Researcher: How does a small helical binder grip a site crowded with lysines and arginines, whose charged tips sit on long, greasy stems? The target is an Spx/MgsR family RNA polymerase-binding regulatory protein from Hirschia.

Target sequence: MIKMTGLKSCDTCRKAQKWLKENELEFSYRDVKADGVPVQDLEKYVAELGWEKVINKASKTWRELNDDQKSDIDASKAVALLQDNPSLMKRPLFEIGDKLVLGFRDAQKEEILSLK

Starting binder: GIEEILRIARELENDPELSPDDIYDQLMQGVDDNKSEFTPEELRYLRRRIRRLRRRLRRLRRRRQ

This is the structural model for those sequences.
């Protein structure tokens, strides 16, 4: 069972869901805004991947943060930012057992298929 | 606009913790999140520019190991 975390309005997330269905991969879907992401999951993602891979600095929300909010970021501060601003999280994220796969390029497709 | 996305791209290029693939993913997500601000032609242009950026960064960073 693959757990996919994404956002309804995200084109890449919609393509990923279609790809999972086309490859007959069983998955559950969680929306970062509609369903939310539990704090322990955010802590896991930040700890395993590093906050700079999990937070999307290209997001409008990131650009609208002030300098104090963006300075001296560590794991704890990153988790707080992600809790307050779910759209900051890079999408899609896949959990396959204990493994995390972030993004949806050809490399991630290969990785997902190998771990299923 | 377009100039804003390109400015963000330059900022991300200077982050030592981001690989070329990380930068690609962030920029593509940013474009996707704001796609209503762009025409179809502008979206194609931005996505092409982001793909070219990743290729350039991969070449430059191979020289550094």

Modeller: All structures and binding effects here are computed, not measured, and may be mistaken. At the start, the binder's first helix lies against target Lys57, Ala58 and Arg63. Its second helix offers acidic side chains to target Lys90, Arg91 and Arg105. Each design is compared with the baseline, the best design so far.

Researcher: What does p.Ile8Val do in the first helix?

Modeller: Predicted binding is essentially unchanged. Valine is one carbon smaller but still rests against target Ala58 and Arg63, so that carbon seems dispensable. The baseline keeps Ile8.

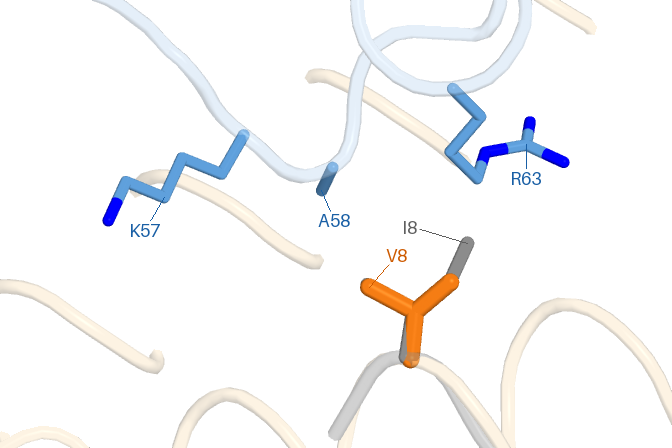
The p.Ile8Val replacement, with the old side chain in gray, the new one in orange, and target Lys57, Ala58 and Arg63 in blue. The close-ups each come from a single predicted structure, whose polar contacts are dashed; some don't hold up in repeat predictions, and the text doesn't count them.

Researcher: And p.Asn34Glu, in the second helix?

Modeller: It comes out level in the prediction. Asparagine only grazes target Lys60, whereas glutamate lies against it and forms a salt bridge with target Arg63. Other polar contacts appear, but binder Leu12 and Asp15 lose hold of target Lys57, so gains and losses may cancel. The baseline stands.

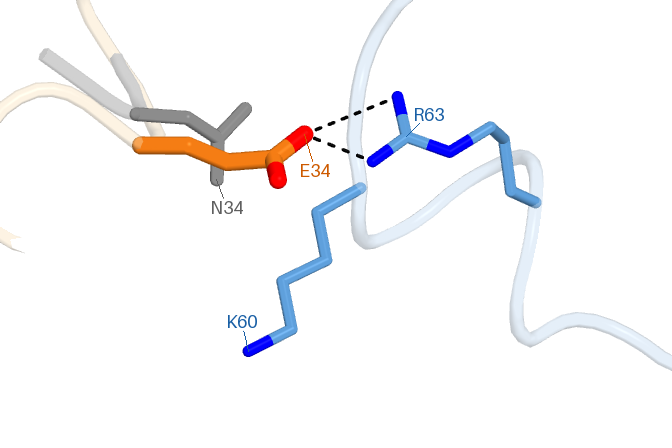
The p.Asn34Glu replacement beside target Lys60 and Arg63.

Researcher: What about p.Ile2Val?

Modeller: The predicted effect is neutral. At the beginning of the first helix, neither side chain makes lasting contact with the target, and Ile2 stays.

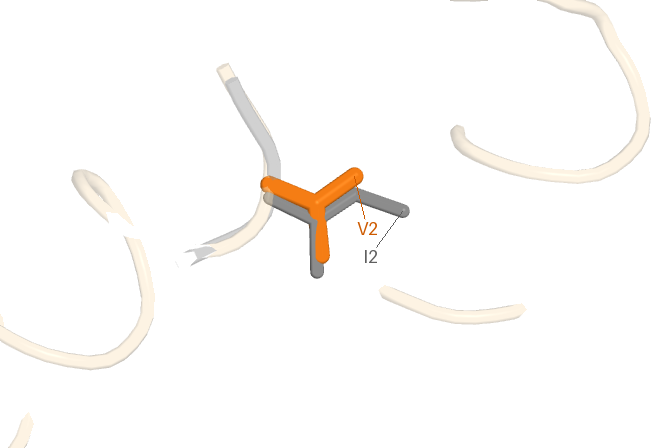
The p.Ile2Val replacement, with the old binder overlaid on the new pose and no target residue near enough to draw.

Researcher: What happens with p.Ile8Ala?

Modeller: This design is predicted to bind about as well as the baseline. Alanine still touches target Ala58 but no longer reaches Arg63. Together with valine, that suggests bulk matters little here. The replacement is not kept.

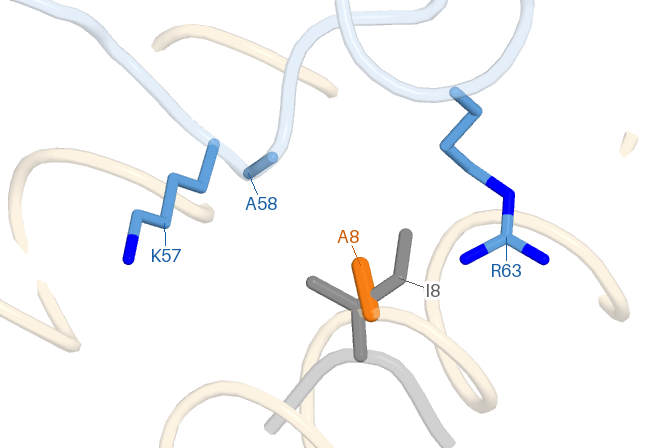
The p.Ile8Ala replacement near target Lys57, Ala58 and Arg63.

Researcher: How does p.Asp32Glu fare in the second helix?

Modeller: It ties with the baseline in the prediction. Both acids hydrogen-bond to the backbone of target Asp11 while sitting near its negative charge. Glutamate adds contact with target Cys10 but leaves that compromise intact, and Asp32 remains.

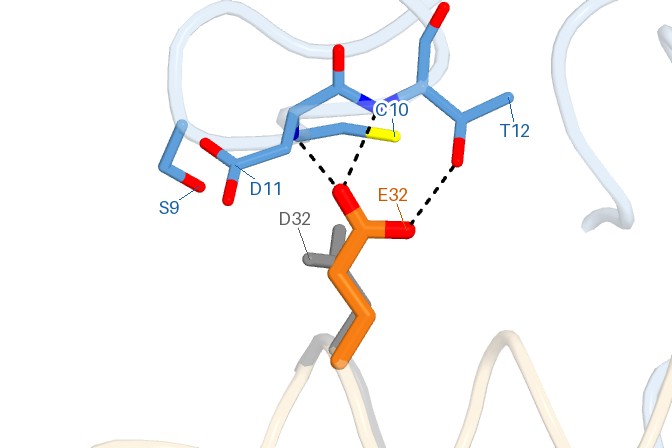
The p.Asp32Glu replacement alongside target Ser9, Cys10, Asp11 and Thr12.

Researcher: What about the pair p.Glu17Lys/p.Gln26Met?

Modeller: That design is predicted to bind better and becomes the baseline. In the binder's loop, Lys17 turns a like-charge encounter with target Glu52 into a salt bridge. In the second helix, Met26 gives up glutamine's hydrogen bonds to the target backbone, keeps contact with target Asn56 and Lys90, and adds Lys53, which also pairs with binder Asp22. Relieved repulsion or extra nonpolar contact could be responsible, but the pair doesn't separate them.

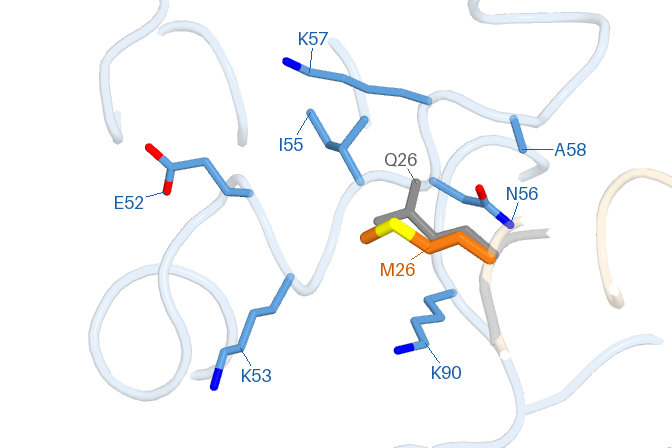
The p.Gln26Met replacement among target residues including Lys53, Asn56 and Lys90.

Researcher: And p.Leu12Met/p.Lys35Met?

Modeller: The predicted effect is negative, so neither is kept. In the first helix, Met12 touches target Ala58 as well as leucine's partner, Lys57. In the second, Met35 loses lysine's salt bridge to target Asp11 and finds no stable substitute. That loss is a plausible cause, though either replacement could contribute.

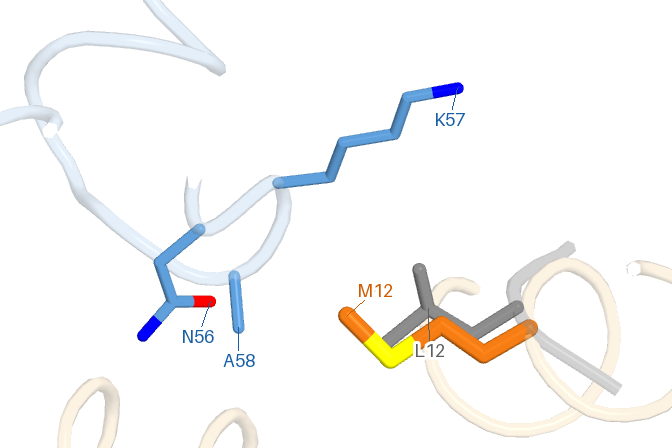
The p.Leu12Met replacement beside target Asn56, Lys57 and Ala58.

Researcher: What does p.Gly30Phe do?

Modeller: It comes out ahead in the prediction and is carried forward. Glycine, midway along the second helix, hardly reaches target Asn56 and Ala58, while phenylalanine lies against Ala58 and Lys60. Target Arg63 also switches partners, from binder Glu4 to Glu11. The gain may come from filling empty space, or from removing a flexible glycine from a helix.

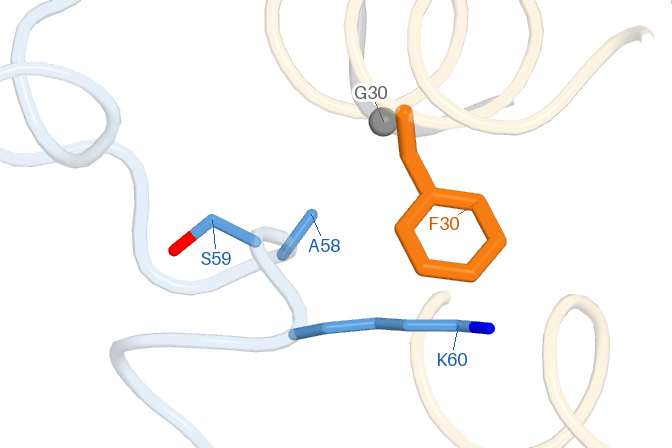
The p.Gly30Phe replacement next to target Ala58, Ser59 and Lys60.

Researcher: How about p.Leu12Phe/p.Asn34Glu?

Modeller: In the prediction it scores above the baseline, and takes its place. Phe12 spans target Lys57 and Ala58, where leucine meets only Lys57. Glu34 stays against target Lys60 but loses asparagine's hydrogen bond to it. Since p.Asn34Glu alone is neutral in the starting design, the ring is the likelier contributor, although the background now differs.

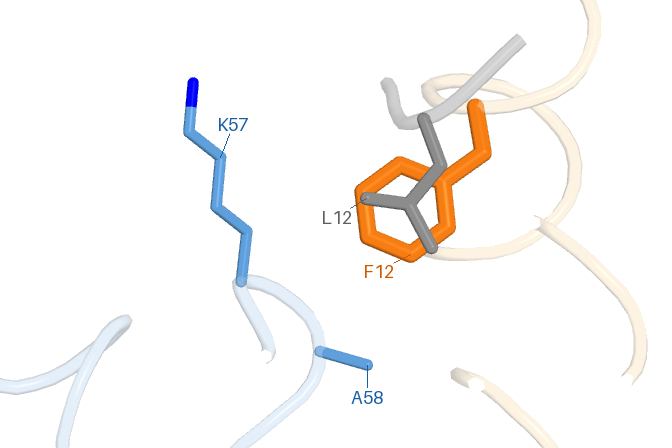
The p.Leu12Phe replacement with target Lys57 and Ala58.

Researcher: And p.Glu42Gln, in the third helix?

Modeller: No real change is predicted. Neither residue engages the target steadily, which probably explains why removing the charge matters so little. Glu42 stays.

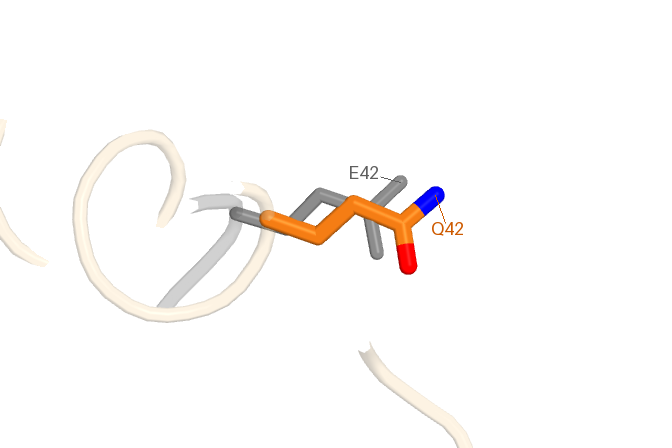
The p.Glu42Gln replacement, with no target residue close enough to show.

Researcher: What happens with p.Phe30Ala?

Modeller: The predicted effect is positive, and Ala30 joins the baseline. Alanine keeps contact with target Ala58 while giving up the ring's contacts with Ser59 and Lys60. Target Arg63 now forms salt bridges with binder Glu4 and Glu34 instead of Glu11. A reading that fits glycine, phenylalanine and alanine is that a methyl group suffices to meet Ala58 and support the helix, while a ring hinders the neighbouring charge pairs.

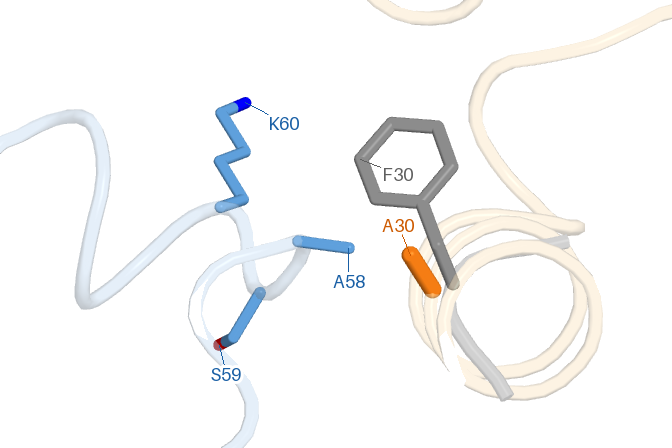
The p.Phe30Ala replacement near target Ala58, Ser59 and Lys60.

Researcher: What about p.Pro20Glu/p.Met26Asn, both in the second helix?

Modeller: This design comes out behind in the prediction and is set aside. Asn26 stays against target Asn56, but exchanges methionine's packing with Lys57 and Lys90 for a hydrogen bond to Lys90. Binder position 20 has no lasting target contact either way. Reduced packing may be the cost, though replacing proline could also affect the start of the helix.

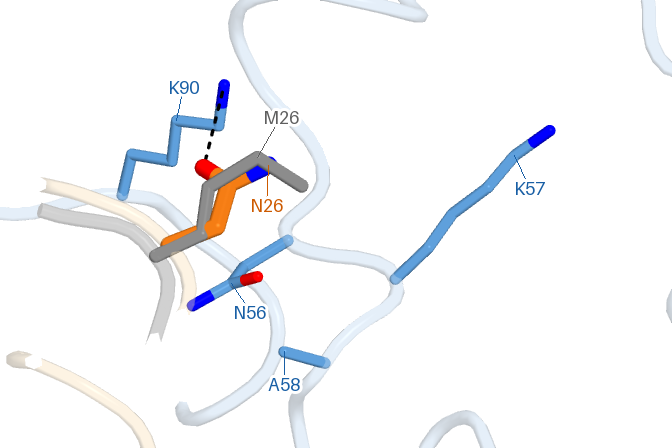
The p.Met26Asn replacement among target Asn56, Lys57, Ala58 and Lys90.

Researcher: And p.Phe12Leu/p.Lys35Phe?

Modeller: It is predicted to bind worse, so the baseline holds. Leu12 touches target Lys57 but loses Ala58. Phe35 cannot make lysine's salt bridge with target Asp11 or its hydrogen bond to the Ser9 backbone, and nearby binder Asp32 loses contacts too. Separate patches suffer together, so the blame can't be divided.

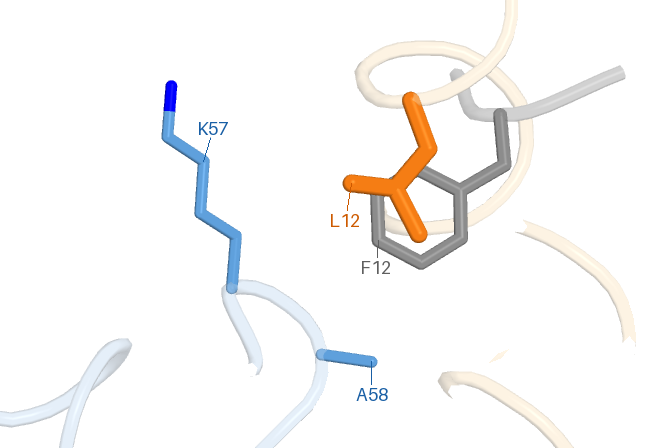
The p.Phe12Leu replacement beside target Lys57 and Ala58.

Researcher: How does p.Met26Asp fare?

Modeller: The prediction puts it on a par with the baseline, which keeps Met26. Aspartate loses contact with target Lys57 but still sits against Asn56 and Lys90, and forms a salt bridge with the latter. Elsewhere, binder Asp21 loses its bridge to target Arg105. The new charge pair may offset the losses, so this position apparently need not be nonpolar.

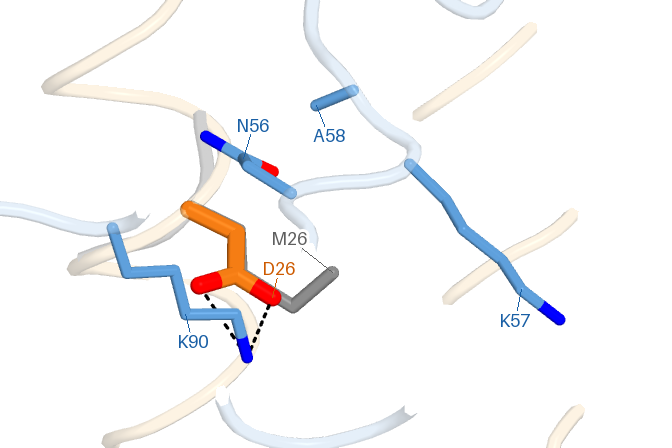
The p.Met26Asp replacement with target Asn56, Lys57, Ala58 and Lys90.

Researcher: What does p.Phe12Gln do?

Modeller: It scores far below the baseline in the prediction and is dropped. Glutamine reaches target Lys57 but not Ala58, and binder Met26 shifts from target Lys90 to Ala58. Binder Lys17 regains its salt bridge with target Glu52 without rescuing the design. This replacement isolates position 12, and suggests that a flat, nonpolar ring covers the lysine stem and alanine methyl much better than a polar amide does.

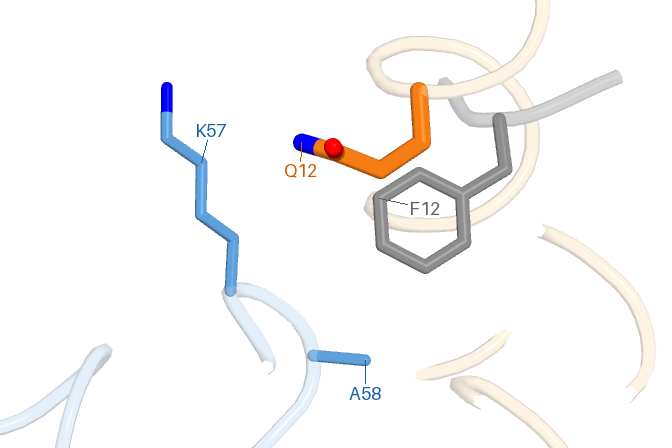
The p.Phe12Gln replacement next to target Lys57 and Ala58.

Researcher: And p.Ile5Glu/p.Asp32Arg?

Modeller: The predicted effect is strongly negative, and neither is kept. In the first helix, Glu5 gains a salt bridge with target Arg63, which isoleucine only brushes. Arg32 hydrogen-bonds to target Thr12 but loses aspartate's contacts with Cys10 and Asp11, including the backbone hydrogen bond. Binder Lys35 and Arg47 also lose their bonds to target Ser9 and Asp11, respectively. Disrupting this network may outweigh the more complementary charges, or losing isoleucine may unsettle the binder's fold.

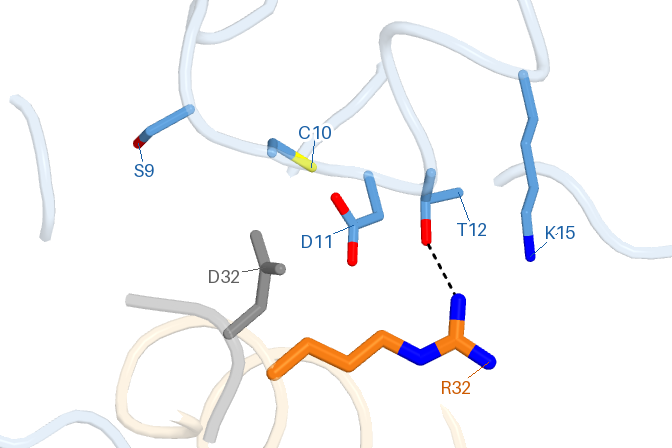
The p.Asp32Arg replacement alongside target Ser9, Cys10, Asp11, Thr12 and Lys15.

Researcher: Which design is best overall?

Modeller: The one carrying p.Leu12Phe/p.Glu17Lys/p.Gln26Met/p.Gly30Ala/p.Asn34Glu. It is predicted to bind far better than the start, with a confidently modelled interface.

Final binder: GIEEILRIAREFENDPKLSPDDIYDMLMQAVDDEKSEFTPEELRYLRRRIRRLRRRLRRLRRRRQ

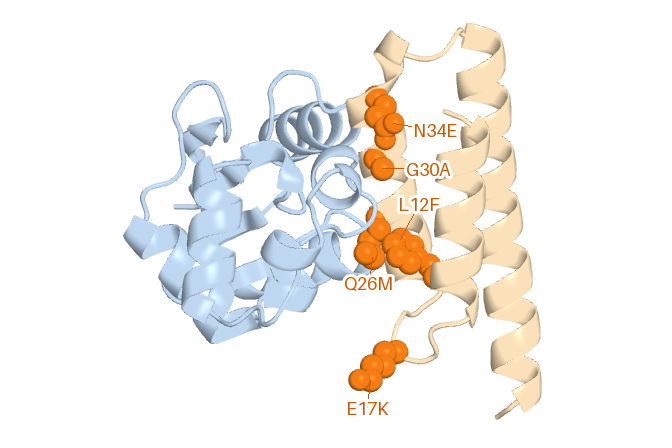
The whole final complex, with the target in pale blue, the binder in pale orange, and side chains that differ from the start as orange spheres.

Researcher: So what does this target want from a binder?

Modeller: The predictions favor nonpolar cover for target Lys57 and Ala58, with an aromatic ring at binder position 12 and a small alanine at 30. Those choices have the clearest support. Position 26 accepts methionine or aspartate, both lying against target Asn56 and Lys90.

Around that patch, the modelled interface matches binder acids to target bases: Glu4 and Glu34 to Arg63, Asp21 and Asp25 to Arg105, Asp33 to Arg91, and Glu37 to Lys60. Binder Gln29 bonds to the target backbone at Met89 and Arg91, while binder Asp32, Lys35 and Arg47 gather around target Asp11. Most of these contacts are not tested individually. Binder position 8 tolerates smaller side chains, and conservative replacements at 2 and 42 make little difference.

The predictions argue against glutamine at 12, and against glycine or a bulky ring at 30. Less certainly, because the replacements come in pairs, they disfavor a nonpolar residue at 35, asparagine at 26, arginine at 32, and glutamate at 5 or 20. They favor preserving close packing and the network around target Asp11 over simply adding salt bridges.